# Side-chain changes in a minibinder against the PRP5 helicase

The surface covered by the binder lay on the ATP-binding domain of the pre-mRNA-processing RNA helicase PRP5, where two helices and a nearby stretch of chain presented a mixture of nonpolar and charged side chains. The binder, 73 residues long, rested two helices of its own against it. All structures and effects on binding described here came from computation, and none was measured experimentally.

Target sequence: IPAIMSGRDVIGIAKTGSGKTVAFLLPMLRHVRDQRPVSGSEGPIAVVMSPTRELASQIYKECQPFLKVLNIRASCCVGGSSISEDIAAMKKGAEVVICTPGRMIDLLTANNGRVTNVRRTTYIVMDEADRMFDMGFEPQVMKIINNVRPSAQKVLFSATFPKTMESLARRILVKPLEI

Starting binder sequence: GEAERRKLLEYMQTMLILMIRYIKEIIQKVKAILRNSDKGDHKQRAKDRKLLRKSQRMKANLFAKLADVERQL

Modelled complex:
Amino acid sequence: IPAIMSGRDVIGIAKTGSGKTVAFLLPMLRHVRDQRPVSGSEGPIAVVMSPTRELASQIYKECQPFLKVLNIRASCCVGGSSISEDIAAMKKGAEVVICTPGRMIDLLTANNGRVTNVRRTTYIVMDEADRMFDMGFEPQVMKIINNVRPSAQKVLFSATFPKTMESLARRILVKPLEI
Amino acid sequence: GEAERRKLLEYMQTMLILMIRYIKEIIQKVKAILRNSDKGDHKQRAKDRKLLRKSQRMKANLFAKLADVERQL
């Protein structure tokens, strides 16, 4: 938690399925509350990527009660559900999006890019990053990262950190803190 | 070095204090929701009490981390 609060990019090596949601939630609150709320035409301030619908839904369920109490809007954008519902949620506005990479790409490209964007995004979390890349999501994750402002804080959680993950983290993260 | 370590610890202390402020705000808002809620809505009140307990545990963990940081300073 304290390392993520530094504003620097972070690498967290943690077992899959641990309760690490708390670790990124509080720094996320800082990013959202230091900025004006999103208007209906704007994209999210914070994006959390997870490899599966089930994990993304679990993260959403853990975060949503805290966010709701603070009047912060959050959407869970995962595959397997109607994209029309996700599009409607994006049009209403959400400061926080919790998603799978594929669905997030679909939303960013929907209606010629008019549904949402990552121009206001200052905080990105990649949860279970090793699993996302093992499942073949690297192209989608990289597309999202490359569209976000370079100054955005990027947080990467991974259970394993082989040389392939080290190489990827070096391309994505700027002088990261490892925890 | 020692100077860099101390600067990091001081930064961590500041950030932990801020996070404790946020969690205290959440706790107060949940307590207000429980005071004002329909006492017959048992399902929603149970969810709100669970959120309160989780928030109080988060606060306790943050204070423990703050105490640890302060011991290292």

Each round altered the running best, which was initially the starting binder.

## Round 1: arginine in place of Met58

Arginine replaced Met58, which sat on the binder's second helix against target Val22, Leu26 and Phe66. With this mutation, predicted affinity fell, and methionine was kept. The variant could not be placed reliably, perhaps because burying a charge among nonpolar side chains is costly.

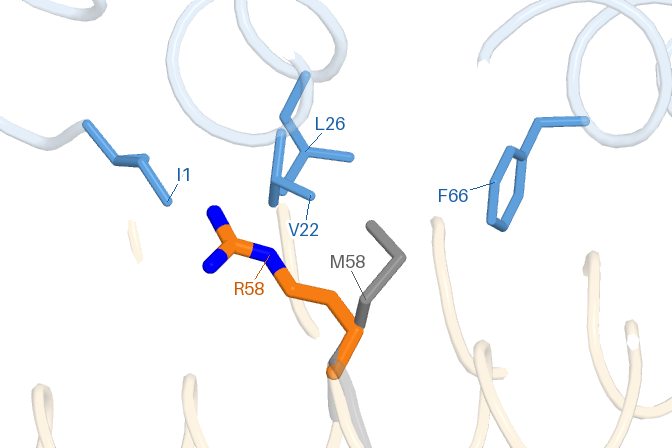
Arginine (orange) in place of Met58 (gray), overlaid on the earlier pose, with target Val22, Leu26 and Phe66 (blue). These views use one predicted model apiece and draw its polar contacts as dashes; the text follows the consensus of the predictions, so the two can differ.

## Round 2: phenylalanine in place of Leu51

Binder Leu51, also on the second helix, touched target Pro65 and Phe66. After its mutation to phenylalanine, the binder showed a loss in predicted affinity, so leucine stayed. No dependable binding mode emerged. Both residues are hydrophobic, which suggested that the ring's size or shape was the difficulty.

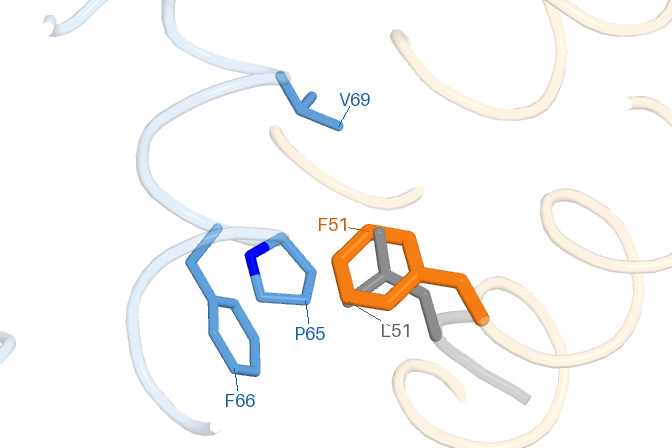
Phenylalanine in place of Leu51, with target Pro65, Phe66 and Val69.

## Round 3: aspartate in place of Leu8

Leu8, on the binder's first helix, had no consistent contact with the target. Aspartate in its place greatly strengthened predicted binding and entered the running best.

Binder Asp8 formed a salt bridge with target Arg8 and rested against Leu177. Nearby, binder Tyr11 gained a contact with target Gly7 and a hydrogen bond to the Arg8 backbone. Binder Met12 reached target Leu177, although binder Met15 left target Met5. The new charge pair probably anchored this end of the helix to the target's loops.

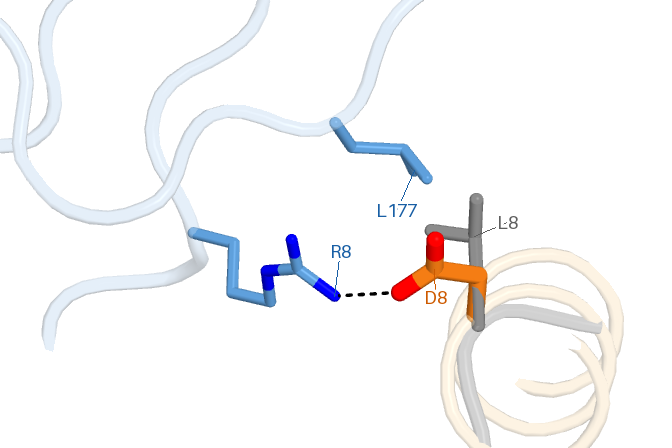
Aspartate in place of Leu8, with the old binder overlaid on the new pose beside target Arg8 and Leu177.

## Round 4: mutations at Leu18, Tyr22, Ile26 and Lys54

The binder received phenylalanine in place of Leu18, lysine in place of Tyr22, alanine in place of Ile26 and asparagine in place of Lys54. Leu18 had touched target Arg30; Tyr22, target Leu29, Arg30 and Arg33; Ile26, target Phe66 and Leu70; and Lys54, target Phe66. Judged against the running best, the set conferred greatly diminished predicted binding and was dropped.

The binder shifted, bringing Phe18 onto target Val69 and Leu70, Lys22 onto target Phe66 and Val69, and Ala26 onto target Pro65, while Asn54 grazed target Gln58. Lost hydrophobic bulk may have unseated it, but no mutation could be blamed individually.

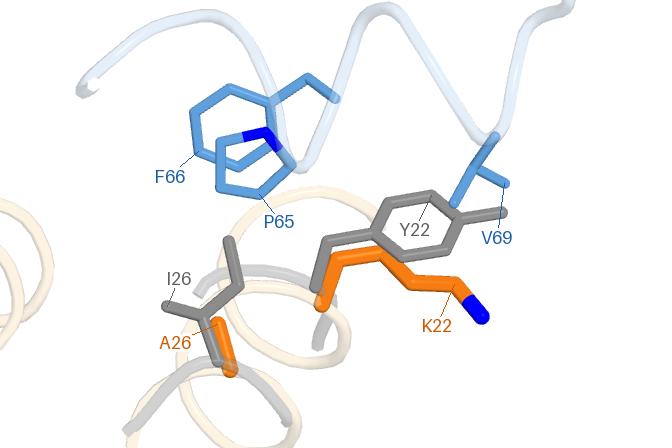
Lysine in place of Tyr22 and alanine in place of Ile26, with the old binder overlaid on the new pose beside target Pro65, Phe66 and Val69.

## Round 5: mutations at Asp8, Met19, Lys29 and Met58

This variant carried glutamate in place of Asp8, tryptophan in place of Met19, leucine in place of Lys29 and tyrosine in place of Met58. On the target, the old residues had respectively met Arg8 and Leu177; Leu26 and Pro27; Val69 and Leu70; and Val22 and Phe66. Bearing these mutations, the binder was predicted to bind far less strongly, and none was retained. Its position was uncertain; the larger aromatic residues may have crowded the interface.

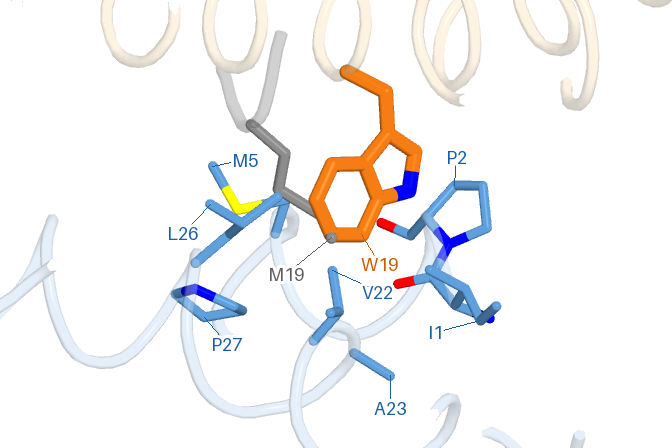
Tryptophan in place of Met19, with target Met5, Val22, Leu26 and Pro27.

## Round 6: tyrosine in place of Asp8

Tyrosine replaced binder Asp8, the partner of target Arg8 and Leu177. The computed result was probably a much worse binder, and aspartate remained. Tyr8 only brushed target Ile179, while binder Tyr11 lost its hold on target Arg8 and binder Met12 left target Leu177. Removing the salt bridge apparently loosened its neighbours too.

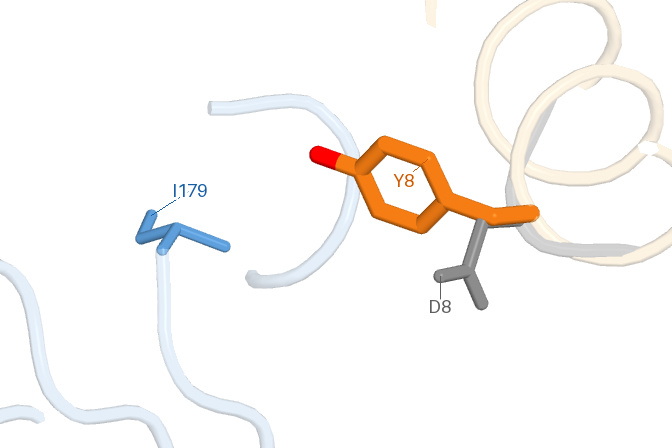
Tyrosine in place of Asp8, with the old binder overlaid on the new pose beside target Ile179.

## Round 7: asparagine in place of Met19

Met19, midway along the binder's first helix, lay against target Leu26 and Pro27. With asparagine there, predicted affinity stayed about where it was, and the running best was unchanged. Asn19 kept the Leu26 contact and hydrogen-bonded to target Arg30, while binder Ile23 also reached Leu26. These gains plausibly offset the lost nonpolar packing.

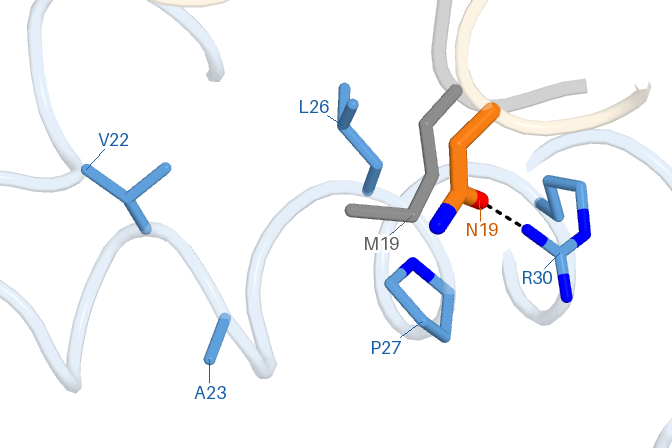
Asparagine in place of Met19, with target Leu26, Pro27 and Arg30.

## Round 8: lysine in place of Glu25

Glu25, on the binder's first helix, formed a salt bridge with target Arg33 and touched Leu70. After mutation to lysine, the binder showed a large loss in predicted affinity, so glutamate was kept. No convincing complex was obtained. The charge reversal probably turned attraction to Arg33 into repulsion.

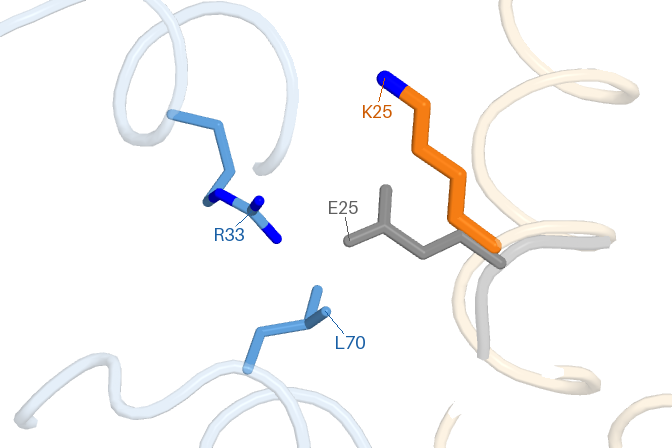
Lysine in place of Glu25, with target Arg33 and Leu70.

## Round 9: mutations at Met12, Met15, Met19 and Glu25

The binder's first helix took tryptophan in place of Met12, isoleucine in place of Met15, phenylalanine in place of Met19 and tryptophan in place of Glu25. Between them, the methionines had covered target Leu177, Pro27 and Leu26, while the glutamate had met target Arg33 and Leu70. These mutations sharply weakened predicted binding and were discarded. The binder had no well-defined placement, and either added bulk or the missing salt bridge could have been responsible.

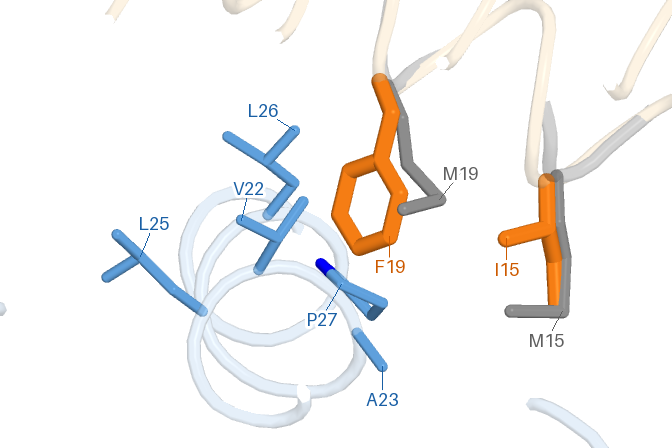
Phenylalanine in place of Met19 and isoleucine in place of Met15, overlaid on the earlier pose, with target Val22, Leu26 and Pro27.

## Round 10: methionine in place of Asp8

Methionine replaced binder Asp8 beside target Arg8 and Leu177. Judged against the running best, it conferred much poorer predicted binding and was not adopted. The modelled arrangement was unreliable. As with leucine and tyrosine, an uncharged side chain seemed unable to substitute for the salt bridge.

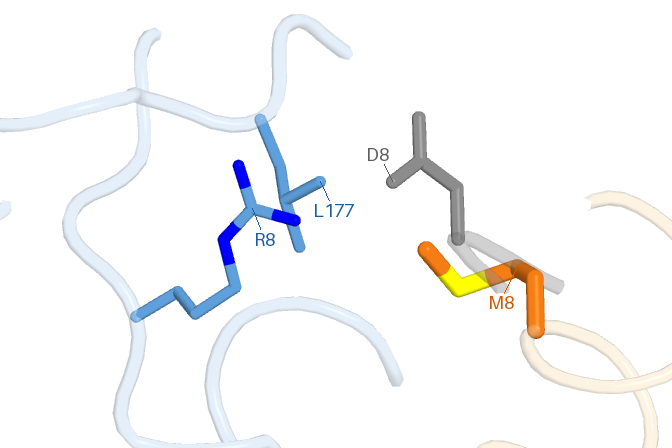
Methionine in place of Asp8, with target Arg8 and Leu177.

## Round 11: glutamate in place of Lys7

Lys7, early in the binder's first helix, had no regular target partner. Bearing glutamate there, the binder was predicted to bind more strongly and became the running best. Glu7 formed a salt bridge with target Lys175, although binder Tyr22 lost contact with target Arg33. A second acid probably suited this positively charged region.

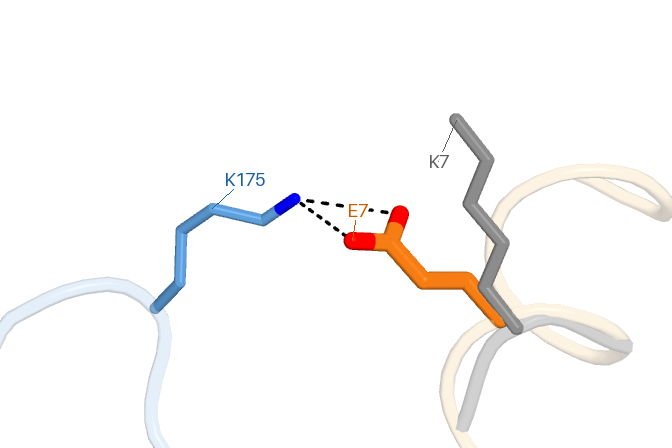
Glutamate in place of Lys7, with target Lys175.

## Round 12: mutations at Glu7, Asp8, Tyr22 and Leu51

The binder received arginine in place of Glu7, phenylalanine in place of Asp8, leucine in place of Tyr22 and proline in place of Leu51. The acids had paired with target Lys175 and Arg8; Tyr22 had touched target Leu29 and Arg30, and Leu51 target Pro65 and Phe66. By prediction, this was probably a far worse binder, and it was set aside.

In an altered pose, Arg7 met target Ile179, and Phe8 met target Ala14, Lys20 and Ala23. Binder Leu22 made only glancing contacts, and Pro51 none that persisted. Both the lost salt bridges and proline's tendency to break helices may have contributed.

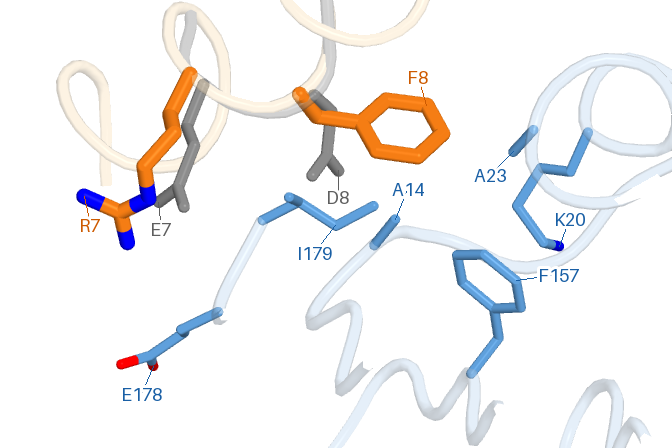
Phenylalanine in place of Asp8 and arginine in place of Glu7, with the old binder overlaid on the new pose beside target Ala14, Lys20, Ala23 and Ile179.

## Round 13: glutamate in place of Met15

Binder Met15 rested on target Pro27. Glutamate in its place weakened predicted binding, leaving the running best as it was. Glu15 did form a salt bridge with target Arg30, but in this setting that may not have repaid the lost packing and the cost of stripping water from a charge.

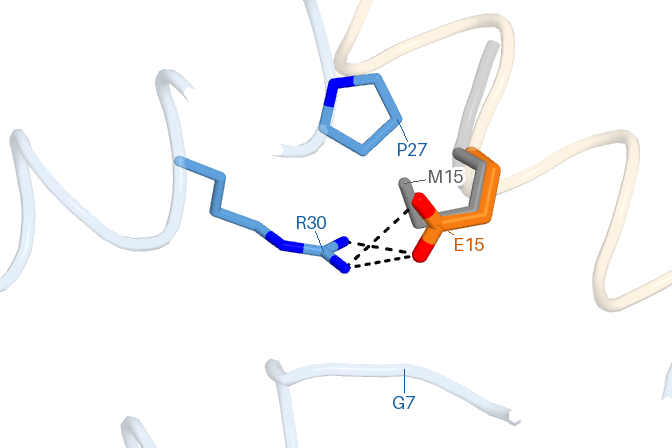
Glutamate in place of Met15, with target Gly7, Pro27 and Arg30.

## Round 14: mutations at Met15, Met19, Tyr22 and Ile33

The binder's first helix took glutamate in place of Met15, asparagine in place of Met19, leucine in place of Tyr22 and lysine in place of Ile33. The methionines had covered target Leu26 and Pro27, Tyr22 had met target Leu29 and Arg30, and Ile33 had grazed target Val69. With these mutations, predicted affinity rose, and all four were carried forward.

Target Arg30 now received a salt bridge from Glu15 and a hydrogen bond from Asn19. Binder Asn19, Leu22 and Ile23 lay against target Leu26, with Leu22 also touching target Leu29; Lys33 had no stable partner. Since Glu15 alone had been unfavorable and Asn19 neutral, the gain suggested cooperation, perhaps with the smaller Leu22 leaving room around Arg30. No variant isolated its source.

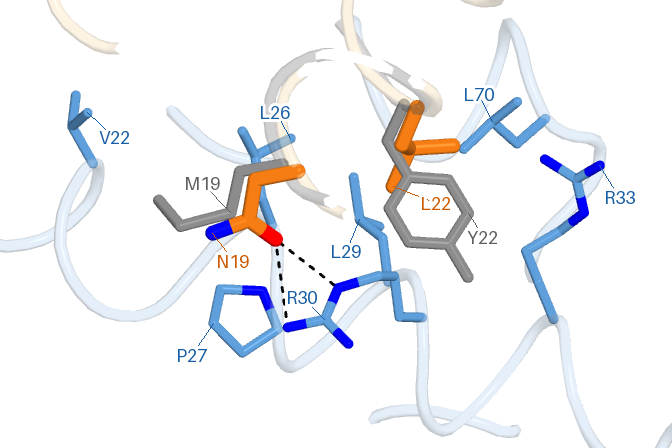
Leucine in place of Tyr22 and asparagine in place of Met19, with target Leu26, Leu29 and Arg30.

## Round 15: mutations at Glu7, Tyr11, Met12 and Asn19

This variant had glutamine in place of Glu7, lysine in place of Tyr11, valine in place of Met12 and tyrosine in place of Asn19. Glu7 by then only brushed target Arg8. Tyr11 engaged target Gly7, Arg8 and Leu177; Met12, target Leu177; and Asn19, target Leu26 and Arg30. After the mutations, the binder showed a large predicted loss in affinity, and the running best stood.

Gln7 and Lys11 lacked lasting contacts, Val12 met target Pro2, and Tyr19 spread over target Met5, Leu26, Pro27 and Arg30. Binder Leu62 gained target Met5, but binder Leu22 left target Leu26, and Asp8 lost both its partners. Disruption of that anchor probably contributed.

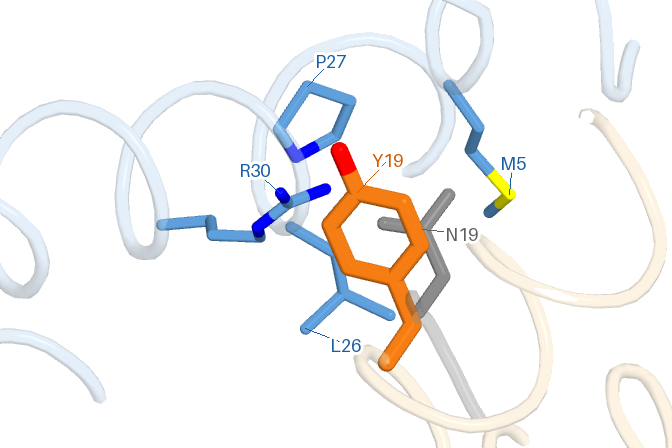
Tyrosine in place of Asn19, with target Met5, Leu26, Pro27 and Arg30.

## Round 16: glutamate in place of Tyr11

Glutamate replaced binder Tyr11, which touched target Gly7, Arg8 and Leu177 and hydrogen-bonded to the Arg8 backbone. In predicted binding this was probably a neutral change, and tyrosine was retained. Glu11 lay along target Arg8 and formed a salt bridge with it, apparently compensating for the lost contacts.

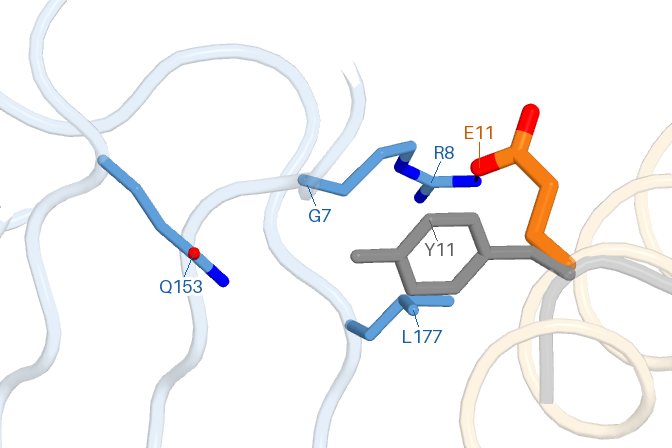
Glutamate in place of Tyr11, with target Gly7, Arg8, Gln153 and Leu177.

## The resulting binder and the target's preferences

The best design came from round 14 and was predicted to bind far better than the start, from which it differed by Glu7, Asp8, Glu15, Asn19, Leu22 and Lys33.

Final binder sequence: GEAERREDLEYMQTELILNIRLIKEIIQKVKAKLRNSDKGDHKQRAKDRKLLRKSQRMKANLFAKLADVERQL

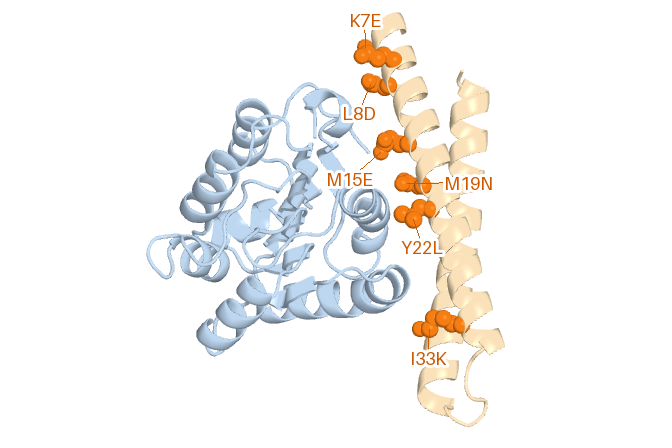
The final complex, with the target pale blue, the binder pale orange and side chains that differ from the start as orange spheres.

The predictions favored acidic binder residues facing the target's arginines, most clearly Asp8 opposite Arg8 and Glu25 opposite Arg33. Glu7 also helped, although its bridge to target Lys175 did not persist. Around target Arg30, binder Glu15 and Asn19 were favored only in the combination that included Leu22 and Lys33. Binder position 11 accepted tyrosine or glutamate, while Met12 covered target Leu177.

The target's nonpolar patch appeared to prefer moderately sized hydrophobic side chains: binder Leu22, Ile23 and Met58 around target Leu26, and binder Ile26, Leu51 and Met58 around target Phe66, with binder Lys29 and Lys54 packing alongside. The predictions disfavored uncharged residues at binder position 8, positive charge at 25 or 58, phenylalanine at 51, and combinations that put several new aromatic rings into the interface.